Student: What chemical problem does this site on a Bacteroidota GyrI-like domain-containing protein pose? The starting binder is an antibody Fv, numbered sequentially along each chain.

Target: MANYKAVISENAEKPYAALRREVAQQEIPNEIPPLVDVLLNLLQEANIKPNGECFFRYISCSNDGQMVIEAGFPVEKVDLKSEIIQFGSFPEGKYLSVIHDGDYGNLIEAHKYLENYAKTNNLTLDESKTESGVVWGSRAEIYLTEPDLTPIEDWKTEVSFLLK

Starting design: VH: EVQLQQSGAELVKPGASVKLSCKASGYTFDNQEIYWVKQRPGQGPEWIGEIFFSYGIAKFNEKFKSKATLTVDKSSSTAYIQLSSLTSEDSAVYYCSSRHYDWRKNKLEYYWGQGTTLTVSS VL: DVVMTQTPKFLLVSAGDRVTITCKASQSASLRVAWYQQKPGQSPKLLIYYDFVRYTGVPDRFTGSGYGTDFTFTISAVQAEDLAVYFCQQKSNGRLTFGGGTKLEIK

Modelled complex:
């Protein structure tokens, strides 16, 4: 088990391209990862080149456990409209992050650690609670290793939360 | 590679219950989904429901909520569908299918059983 | 639930013909549509998923396209072995719905 060590950083705005899905939490392993290769195909057809690591960004979670998630890549900012590809950005600001070592099945522990860390240290996460659920300013998992080329014990994933 | 072996044909009387099995051979995955589909002759398939193999969480087509119960036995790698209060409208071929994304192969794996014919007859 | 309206219900064609089958979804189903082949007496076989991605081992004469509510499946040059029923399927919010099917017969 990796020991989590929280880091706070100032990040510039980072534009990206993504595919968006609404799924139940248990559906994530089958519904989100396959979007990565689909997105790469669509970006290649649009002549848009990724310039960073694959990420999953958690947009919202409803009270019934349905989540809105984007699977994406950083890209140069483009002036293109698409009915399928979402062009967005990670906002400029302060981010609280950790590196998670090993199997992604335990990534929830990194999320819980960061939430507790923020509470204990009087840091305010950028999120909005509504009657229907929560919307996050930015919560992302950045996949620093390629799973098909890397043993599971060497997998590294950054979990990153935007602060107010 | 996962192979799905379904139980043999069943001939049952109206009002009875029946339990059909779908045994996965080979490796089963934590993210493996088992779907159940009903197909009557000359008709398109109907989705009955799904169950996640590791969690035992099921979702149902509303039409089948009171008709079908889905379960898994992880120790035998077997999924089950139980159909209750059988009528002639339940006579069909019942398929199981398995779906999961294999991260190491970067590939969707999707397999179907051979189907089980259920005949409800007096 | 998302209703998938599939047309046509029946096609009789000659070997080498181009076949086009359509499904219209009652709501947007982009990147959620699959296409299946079911030969007589067999279980369904996945051909296309995510609207246009060919499943492993599927010949390139089978293609999928479309977005939004309009989805198309094409066989570029039909072969005698393609005699089957074809149907579309979508999955959203964990719920699957199928089109009514298209029976393809070869002269």
């Amino acid at each position: 088990m990796a020991n989590y060590k929280a880091v706070i950083s100032e990040n510039a705005e980072k534009p990206y391209a993504a595919l968006r899905r609404e799924v139940a939490q248990q559906e994530i392993p089958n519904e989100i990862p396959p979007l990565v290769d689909v997105l790469l195909n669509l970006l290649q057809e649009a002549n848009i080149k990724p310039n960073g690591e694959c990420f999953f960004r958690y947009i919202s979670c409803s009270n019934d456990g349905q989540m809105v998630i984007e699977a994406g890549f950083p890209v140069e900012k483009v002036d293109l409209k698409s009915e399928i590809i979402q062009f967005g950005s990670f906002p400029e600001g302060k981010y609280l992050s950790v590196i998670h070592d090993g199997d992604y099945g335990n990534l929830i522990e990194a999320h819980k650690y960061l939430e507790n860390y923020a509470k204990t240290n009087n840091l305010t996460l950028d999120e909005s609670k509504t009657e229907s659920g929560v919307v996050w300013g930015s919560r992302a998992e950045i996949y620093l290793t390629e799973p098909d080329l890397t043993p599971i014990e060497d997998w590294k994933t950054e979990v990153s939360f935007l602060l107010k | 590679e996962v192979q799905l072996q379904q139980s043999g044909a069943e001939l049952v009387k109206p009002g009875a219950s029946v339990k059909l099995s779908c045994k996965a051979s080979g490796y089963t995955f934590d993210n493996q989904e088992i779907y159940w589909v009903k197909q009557r002759p000359g008709q398109g398939p109907e989705w009955i429901g799904e169950i996640f193999f590791s969690y035992g969480i099921a979702k149902f087509n509303e039409k089948f909520k009171s008709k079908a119960t889905l379960t898994v036995d992880k120790s035998s790698s077997t999924a089950y569908i139980q159909l209750s209060s059988l009528t002639s409208e339940d006579s069909a071929v019942y398929y199981c299918s398995s779906r999961h994304y294999d991260w190491r192969k970067n590939k969707l794996e999707y397999y179907w059983g051979q189907g089980t014919t259920l005949t409800v007859s007096s | 639930d998302v209703v998938m309206t599939q047309t046509p219900k029946f096609l009789l064609v000659s070997a080498g013909d181009r076949v086009t089958i359509t499904c219209k979804a009652s709501q947007s189903a982009s990147l959620r549509v699959a296409w299946y082949q079911q030969k007589p007496g067999q279980s369904p076989k996945l051909l296309i998923y995510y609207d246009f991605v060919r499943y492993t081992g599927v010949p390139d004469r089978f293609t999928g396209s479309g977005y939004g509510t309009d989805f198309t499946f094409t066989i570029s040059a039909v072969q005698a072995e393609d005699l089957a029923v074809y149907f579309c399927q979508q999955k959203s919010n964990g719920r699957l719905t199928f089109g009514g099917g298209t029976k393809l017969e070869i002269k």

Tutor: The surface mixes acids (Glu27, Glu31, Asp37) with basic Arg21, polar Asn30 and a nonpolar helical patch (Pro33, Pro34, Leu35, Val38). A binder has to cover that patch while accommodating the charges around it. Every structure and binding verdict here comes from computation, not measurement.

Student: What does heavy-chain F52T do?

Tutor: It is predicted to bind worse than the starting design, which stays the reference. Phe52 in CDR-H2 lies against the target's Gln26 and Glu27, while threonine makes no lasting contact, probably because it is too short.

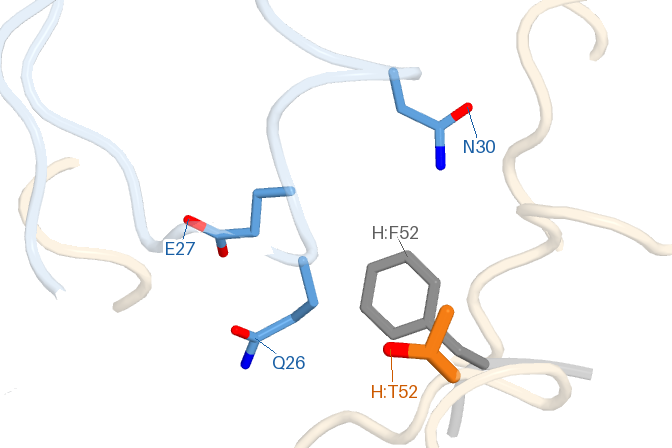
Heavy-chain F52T near Gln26 and Glu27, with the old side chain gray, the new one orange and target residues blue. These views use one predicted model apiece and draw its polar contacts as dashes; a bond that most other predictions lack is treated as absent in the text.

Student: And heavy-chain N106R?

Tutor: Predicted affinity increases, and this becomes the reference. Asn106 in CDR-H3 hydrogen-bonds to the target's Asp37. Arginine forms salt bridges with Asp37, Glu146 and Asp148, so a long, positive side chain seems to suit this acidic cluster, although heavy-chain Lys59 loses its bridge to Glu27.

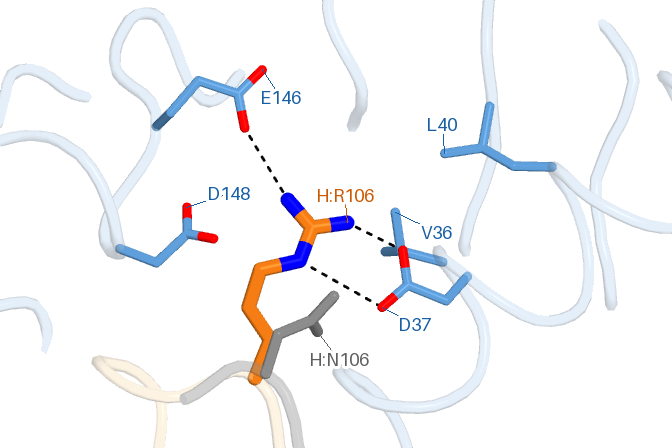
Heavy-chain N106R with target Asp37, Glu146 and Asp148.

Student: How does light-chain Y50D compare?

Tutor: Predicted binding is essentially unchanged, so the reference stands. Tyr50 in CDR-L2 covers the target's Pro34, Leu35 and Val38 and hydrogen-bonds to the Glu31 backbone. Aspartate gives that up for a salt bridge with Arg21, which may compensate.

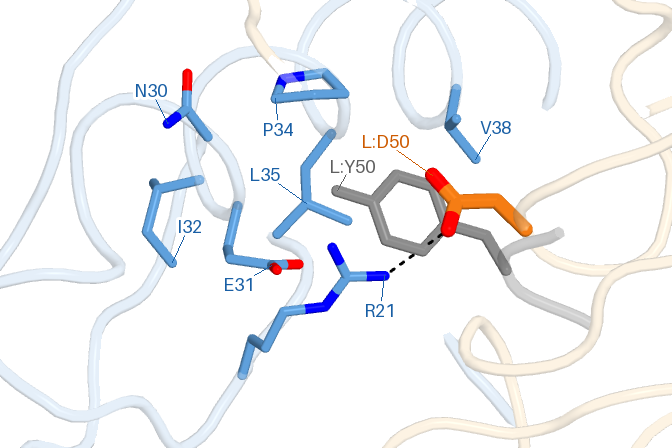
Light-chain Y50D with target Arg21, Glu31, Pro34, Leu35 and Val38.

Student: What about the opposite charge, light-chain Y50R?

Tutor: That is predicted to be severely damaging. Arginine keeps the backbone bond and the Val38 contact, and even bridges to Glu31. But it leaves Pro34 and Leu35 and brings positive charge near the target's Arg21. Repulsion on top of lost packing is the likely cost.

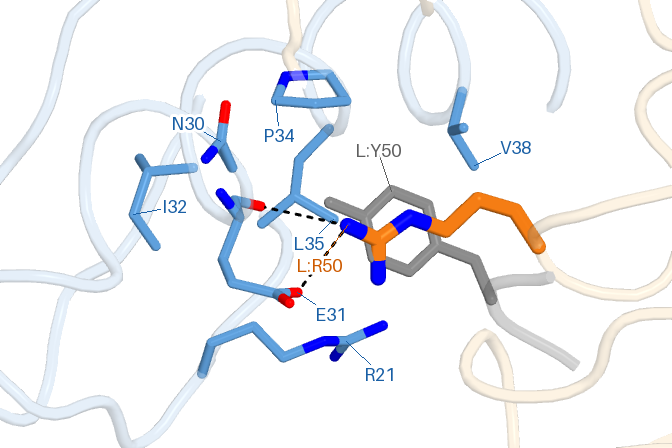
Light-chain Y50R with target Arg21, Glu31, Pro34 and Val38.

Student: What happens with light-chain N93S?

Tutor: It is predicted to be harmless, with no gain to carry forward. Asn93 in CDR-L3 rests on the target's Gln66, and the smaller serine only grazes it, suggesting that this contact matters little.

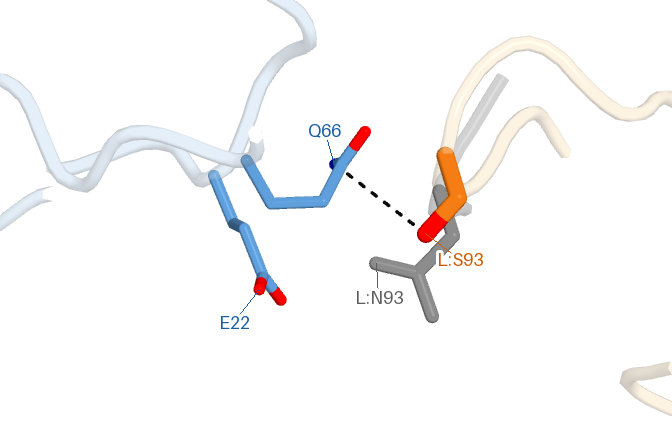
Light-chain N93S beside target Glu22 and Gln66.

Student: And light-chain Y50Q?

Tutor: Predicted binding is reduced. Of tyrosine's contacts, glutamine keeps only Val38. Being neutral, it has neither aspartate's attraction to Arg21 nor arginine's repulsion, which may explain why it falls between them.

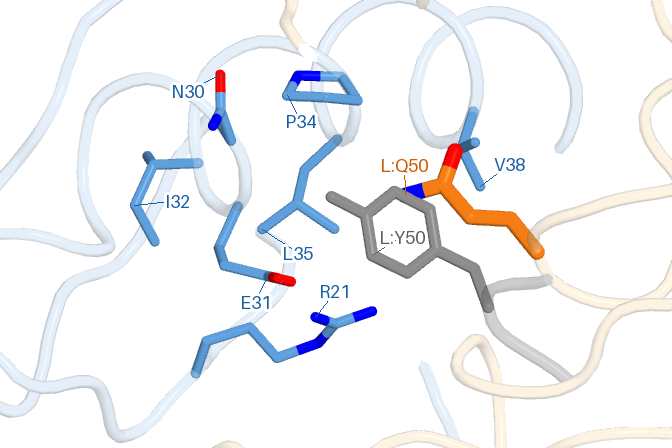
Light-chain Y50Q with target Arg21, Pro34, Leu35 and Val38.

Student: The next round pairs heavy-chain Y101R/R106K.

Tutor: The pair is predicted to bind far worse. In the reference, Tyr101 in CDR-H3 covers the target's Pro33 and Pro34 and makes a backbone hydrogen bond with Asn30, while Arg106 engages the acidic cluster. The variant cannot be placed reliably on the target, so its contacts are unknown and neither change can be singled out.

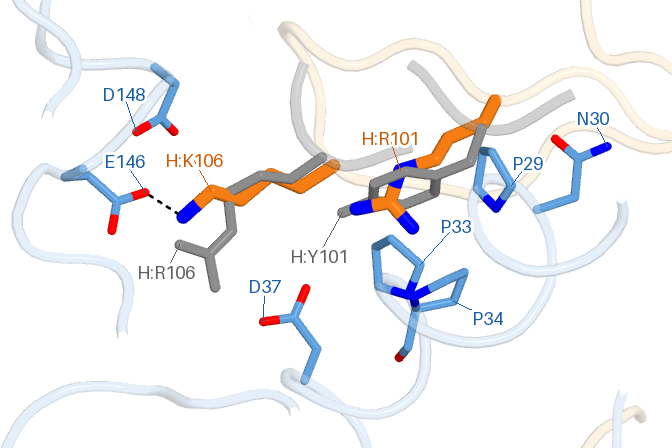
Heavy-chain Y101R/R106K with target Pro33, Pro34, Asp37, Glu146 and Asp148.

Student: What about heavy-chain Y101I alone?

Tutor: Predicted affinity decreases sharply. Isoleucine keeps the backbone bond and touches Asn30 and Pro34, but loses Pro33. Heavy-chain Asn31 also loses contacts with the target's Pro29 and Asn30. Prolines stack well against flat aromatic rings, which a branched side chain probably cannot imitate.

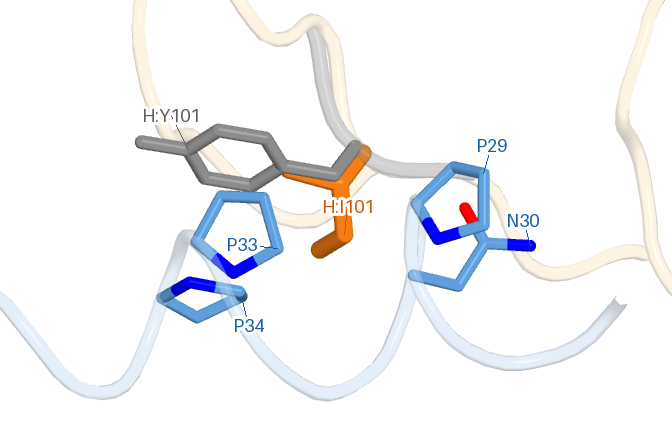
Heavy-chain Y101I with target Asn30, Pro33 and Pro34.

Student: And next door, heavy-chain H100T?

Tutor: It is predicted to be tolerated, and the reference stays. Histidine and threonine both merely brush the target's Asn30, so little seems to be at stake.

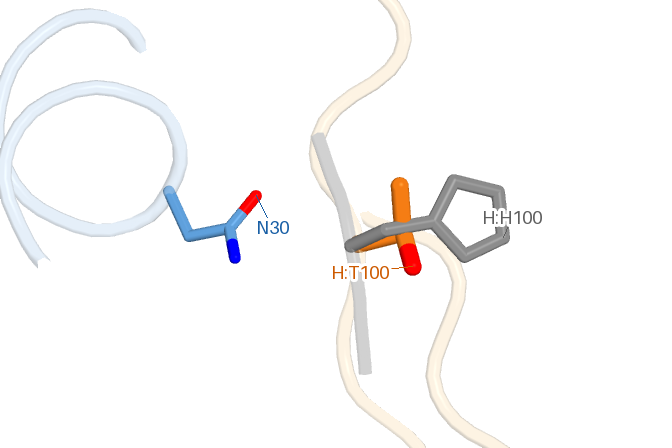
Heavy-chain H100T beside target Asn30.

Student: How does light-chain F52P/G94P fare?

Tutor: Together they are predicted to be harmful. Phe52 in CDR-L2 covers the target's Val38 and Leu42, and proline holds on to neither. Position 94 in CDR-L3 is marginal to the interface either way, though light-chain Lys91 loses a bridge to Glu27. Lost nonpolar packing is a plausible cause, but either proline could also distort its loop.

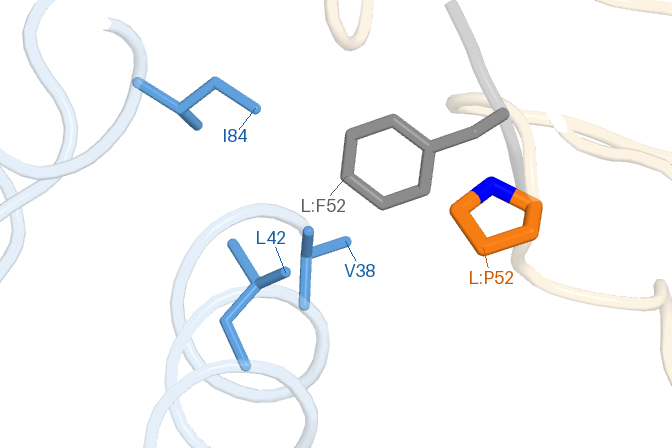
Light-chain F52P with target Val38, Leu42 and Ile84.

Student: What does heavy-chain R99L do?

Tutor: It is predicted to be advantageous, and joins N106R in the reference. Arg99 in CDR-H3 bridges to the target's Glu31 and hydrogen-bonds to the Asn30 backbone. Leucine instead fits against Asn30, as heavy-chain Tyr101 now does, while heavy-chain Asn31 and Glu33 lose hydrogen bonds to it. The contacts don't fully explain the gain. Perhaps burying arginine costs more than its bonds repay.

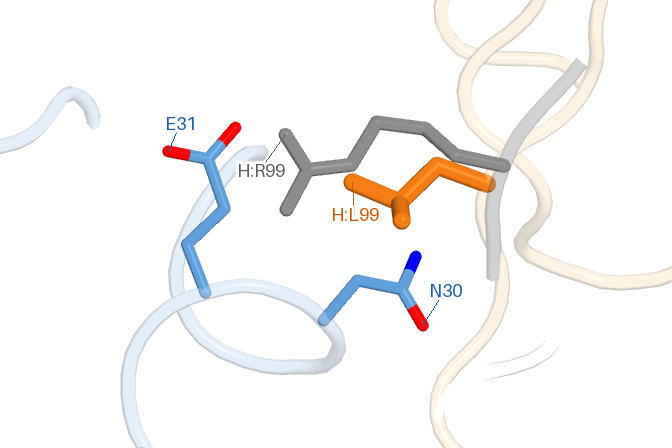
Heavy-chain R99L with target Asn30 and Glu31.

Student: And heavy-chain Y101F?

Tutor: Predicted affinity holds steady, so tyrosine stays. Phenylalanine keeps the backbone bond and the same packing against Asn30, Pro33 and Pro34. Considering the isoleucine result, the ring appears to matter and the hydroxyl does not.

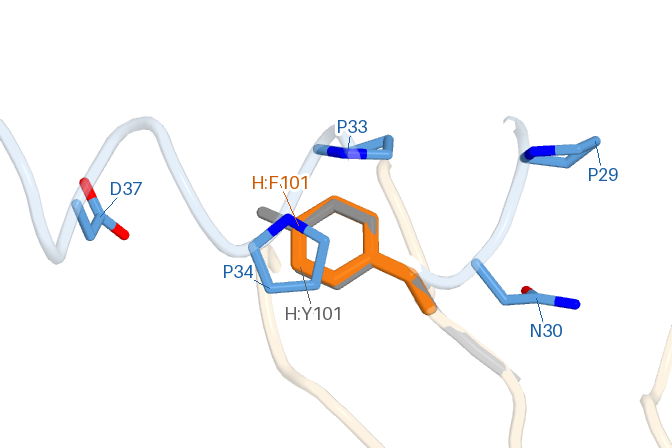
Heavy-chain Y101F with target Asn30, Pro33 and Pro34.

Student: What about heavy-chain W103V/light-chain V53P?

Tutor: Predicted binding is improved, and both enter the reference. Trp103 in CDR-H3 touches the target's Pro33, Phe56, Tyr104, Tyr143 and Pro147. Valine keeps Tyr104 and Pro147 and adds Trp155. In CDR-L2, Pro53 settles against the target's Val38, which Val53 only skims, and light-chain Arg32 is no longer close to the like-charged Arg21. The overall fit may be easier, but the credit cannot be divided.

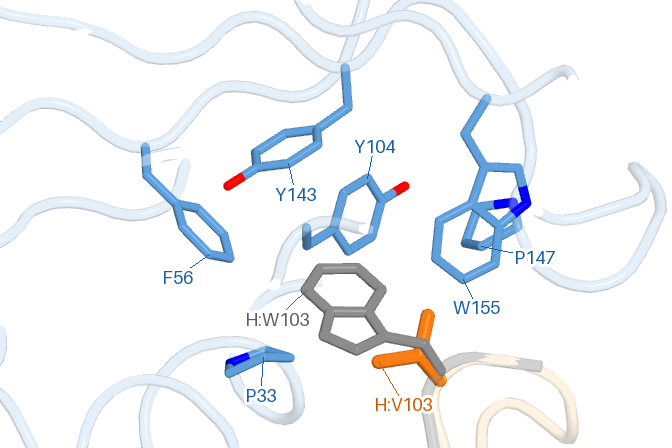
Heavy-chain W103V with target Pro33, Phe56, Tyr104, Tyr143, Pro147 and Trp155.

Student: How about heavy-chain Q32S?

Tutor: It is predicted to bind about as well as the reference, and is not kept. This CDR-H1 position hardly reaches the target's Asn30 with either side chain, and contact shifts elsewhere have no evident net effect.

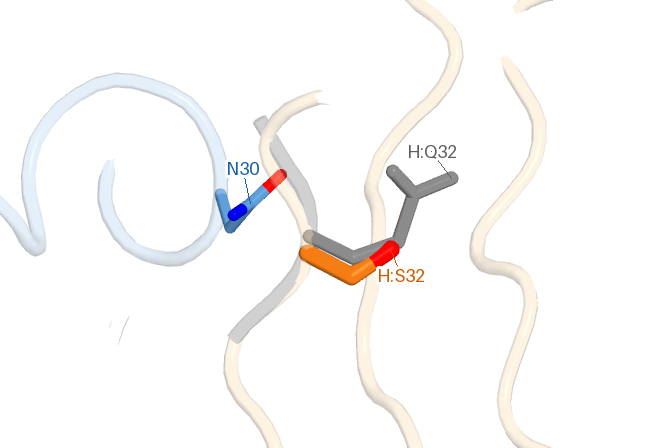
Heavy-chain Q32S beside target Asn30.

Student: And heavy-chain H100T/light-chain R32Q?

Tutor: This round is predicted to be harmless but no better, leaving the reference in place. Position 100 remains at the fringe of Asn30. Arg32 in CDR-L1 has only glancing contact with the target's Arg21 and Glu22, and glutamine just skirts Arg21, so there is probably little repulsion to relieve.

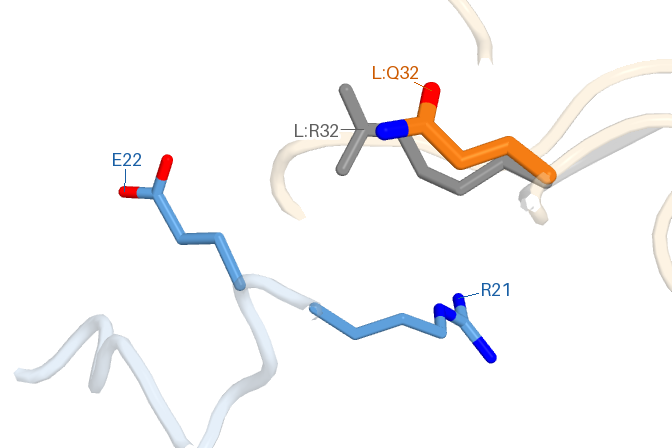
Light-chain R32Q with target Arg21 and Glu22.

Student: Which design comes out best overall?

Tutor: The one carrying heavy-chain R99L/W103V/N106R and light-chain V53P. It is predicted to bind far better than the start, with a confidently modelled interface.

Final design: VH: EVQLQQSGAELVKPGASVKLSCKASGYTFDNQEIYWVKQRPGQGPEWIGEIFFSYGIAKFNEKFKSKATLTVDKSSSTAYIQLSSLTSEDSAVYYCSSLHYDVRKRKLEYYWGQGTTLTVSS VL: DVVMTQTPKFLLVSAGDRVTITCKASQSASLRVAWYQQKPGQSPKLLIYYDFPRYTGVPDRFTGSGYGTDFTFTISAVQAEDLAVYFCQQKSNGRLTFGGGTKLEIK

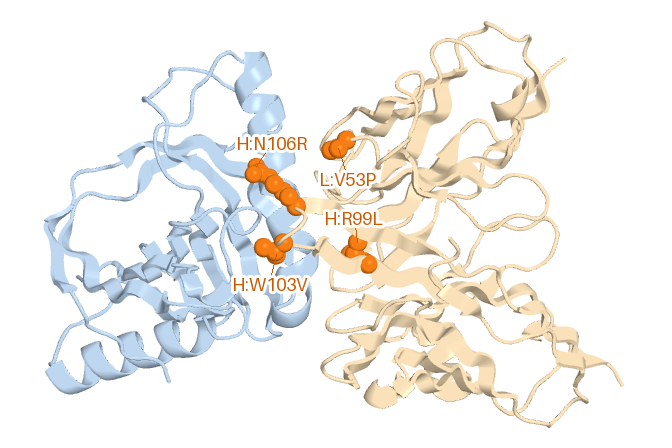
The final complex, with the target pale blue, the binder pale orange and side chains that differ from the start as orange spheres.

Student: So what does this target want from a binder?

Tutor: The predictions favor an aromatic ring at heavy-chain 101 over the target's Pro33 and Pro34, arginine at heavy-chain 106 facing Asp37 and Asp148, and leucine over arginine at heavy-chain 99, beside Asn30 and Glu31. Heavy-chain Phe52 is worth keeping against Gln26 and Glu27. Light-chain 50 suits tyrosine for packing or aspartate for pairing with Arg21.

Heavy-chain Val103 and light-chain Pro53 are supported only as a pair, and the case for light-chain Phe52 over Val38 and Leu42 also rests on a paired change. Heavy-chain 32 and 100 and light-chain 32 and 93 accept the changes tried.

The predictions argue against losing the ring at heavy-chain 52 or 101, against arginine or glutamine at light-chain 50, and against prolines at light-chain 52 and 94 together. Although the site is acidic, positive charge is favored only in the right place, and a salt bridge alone does not justify it.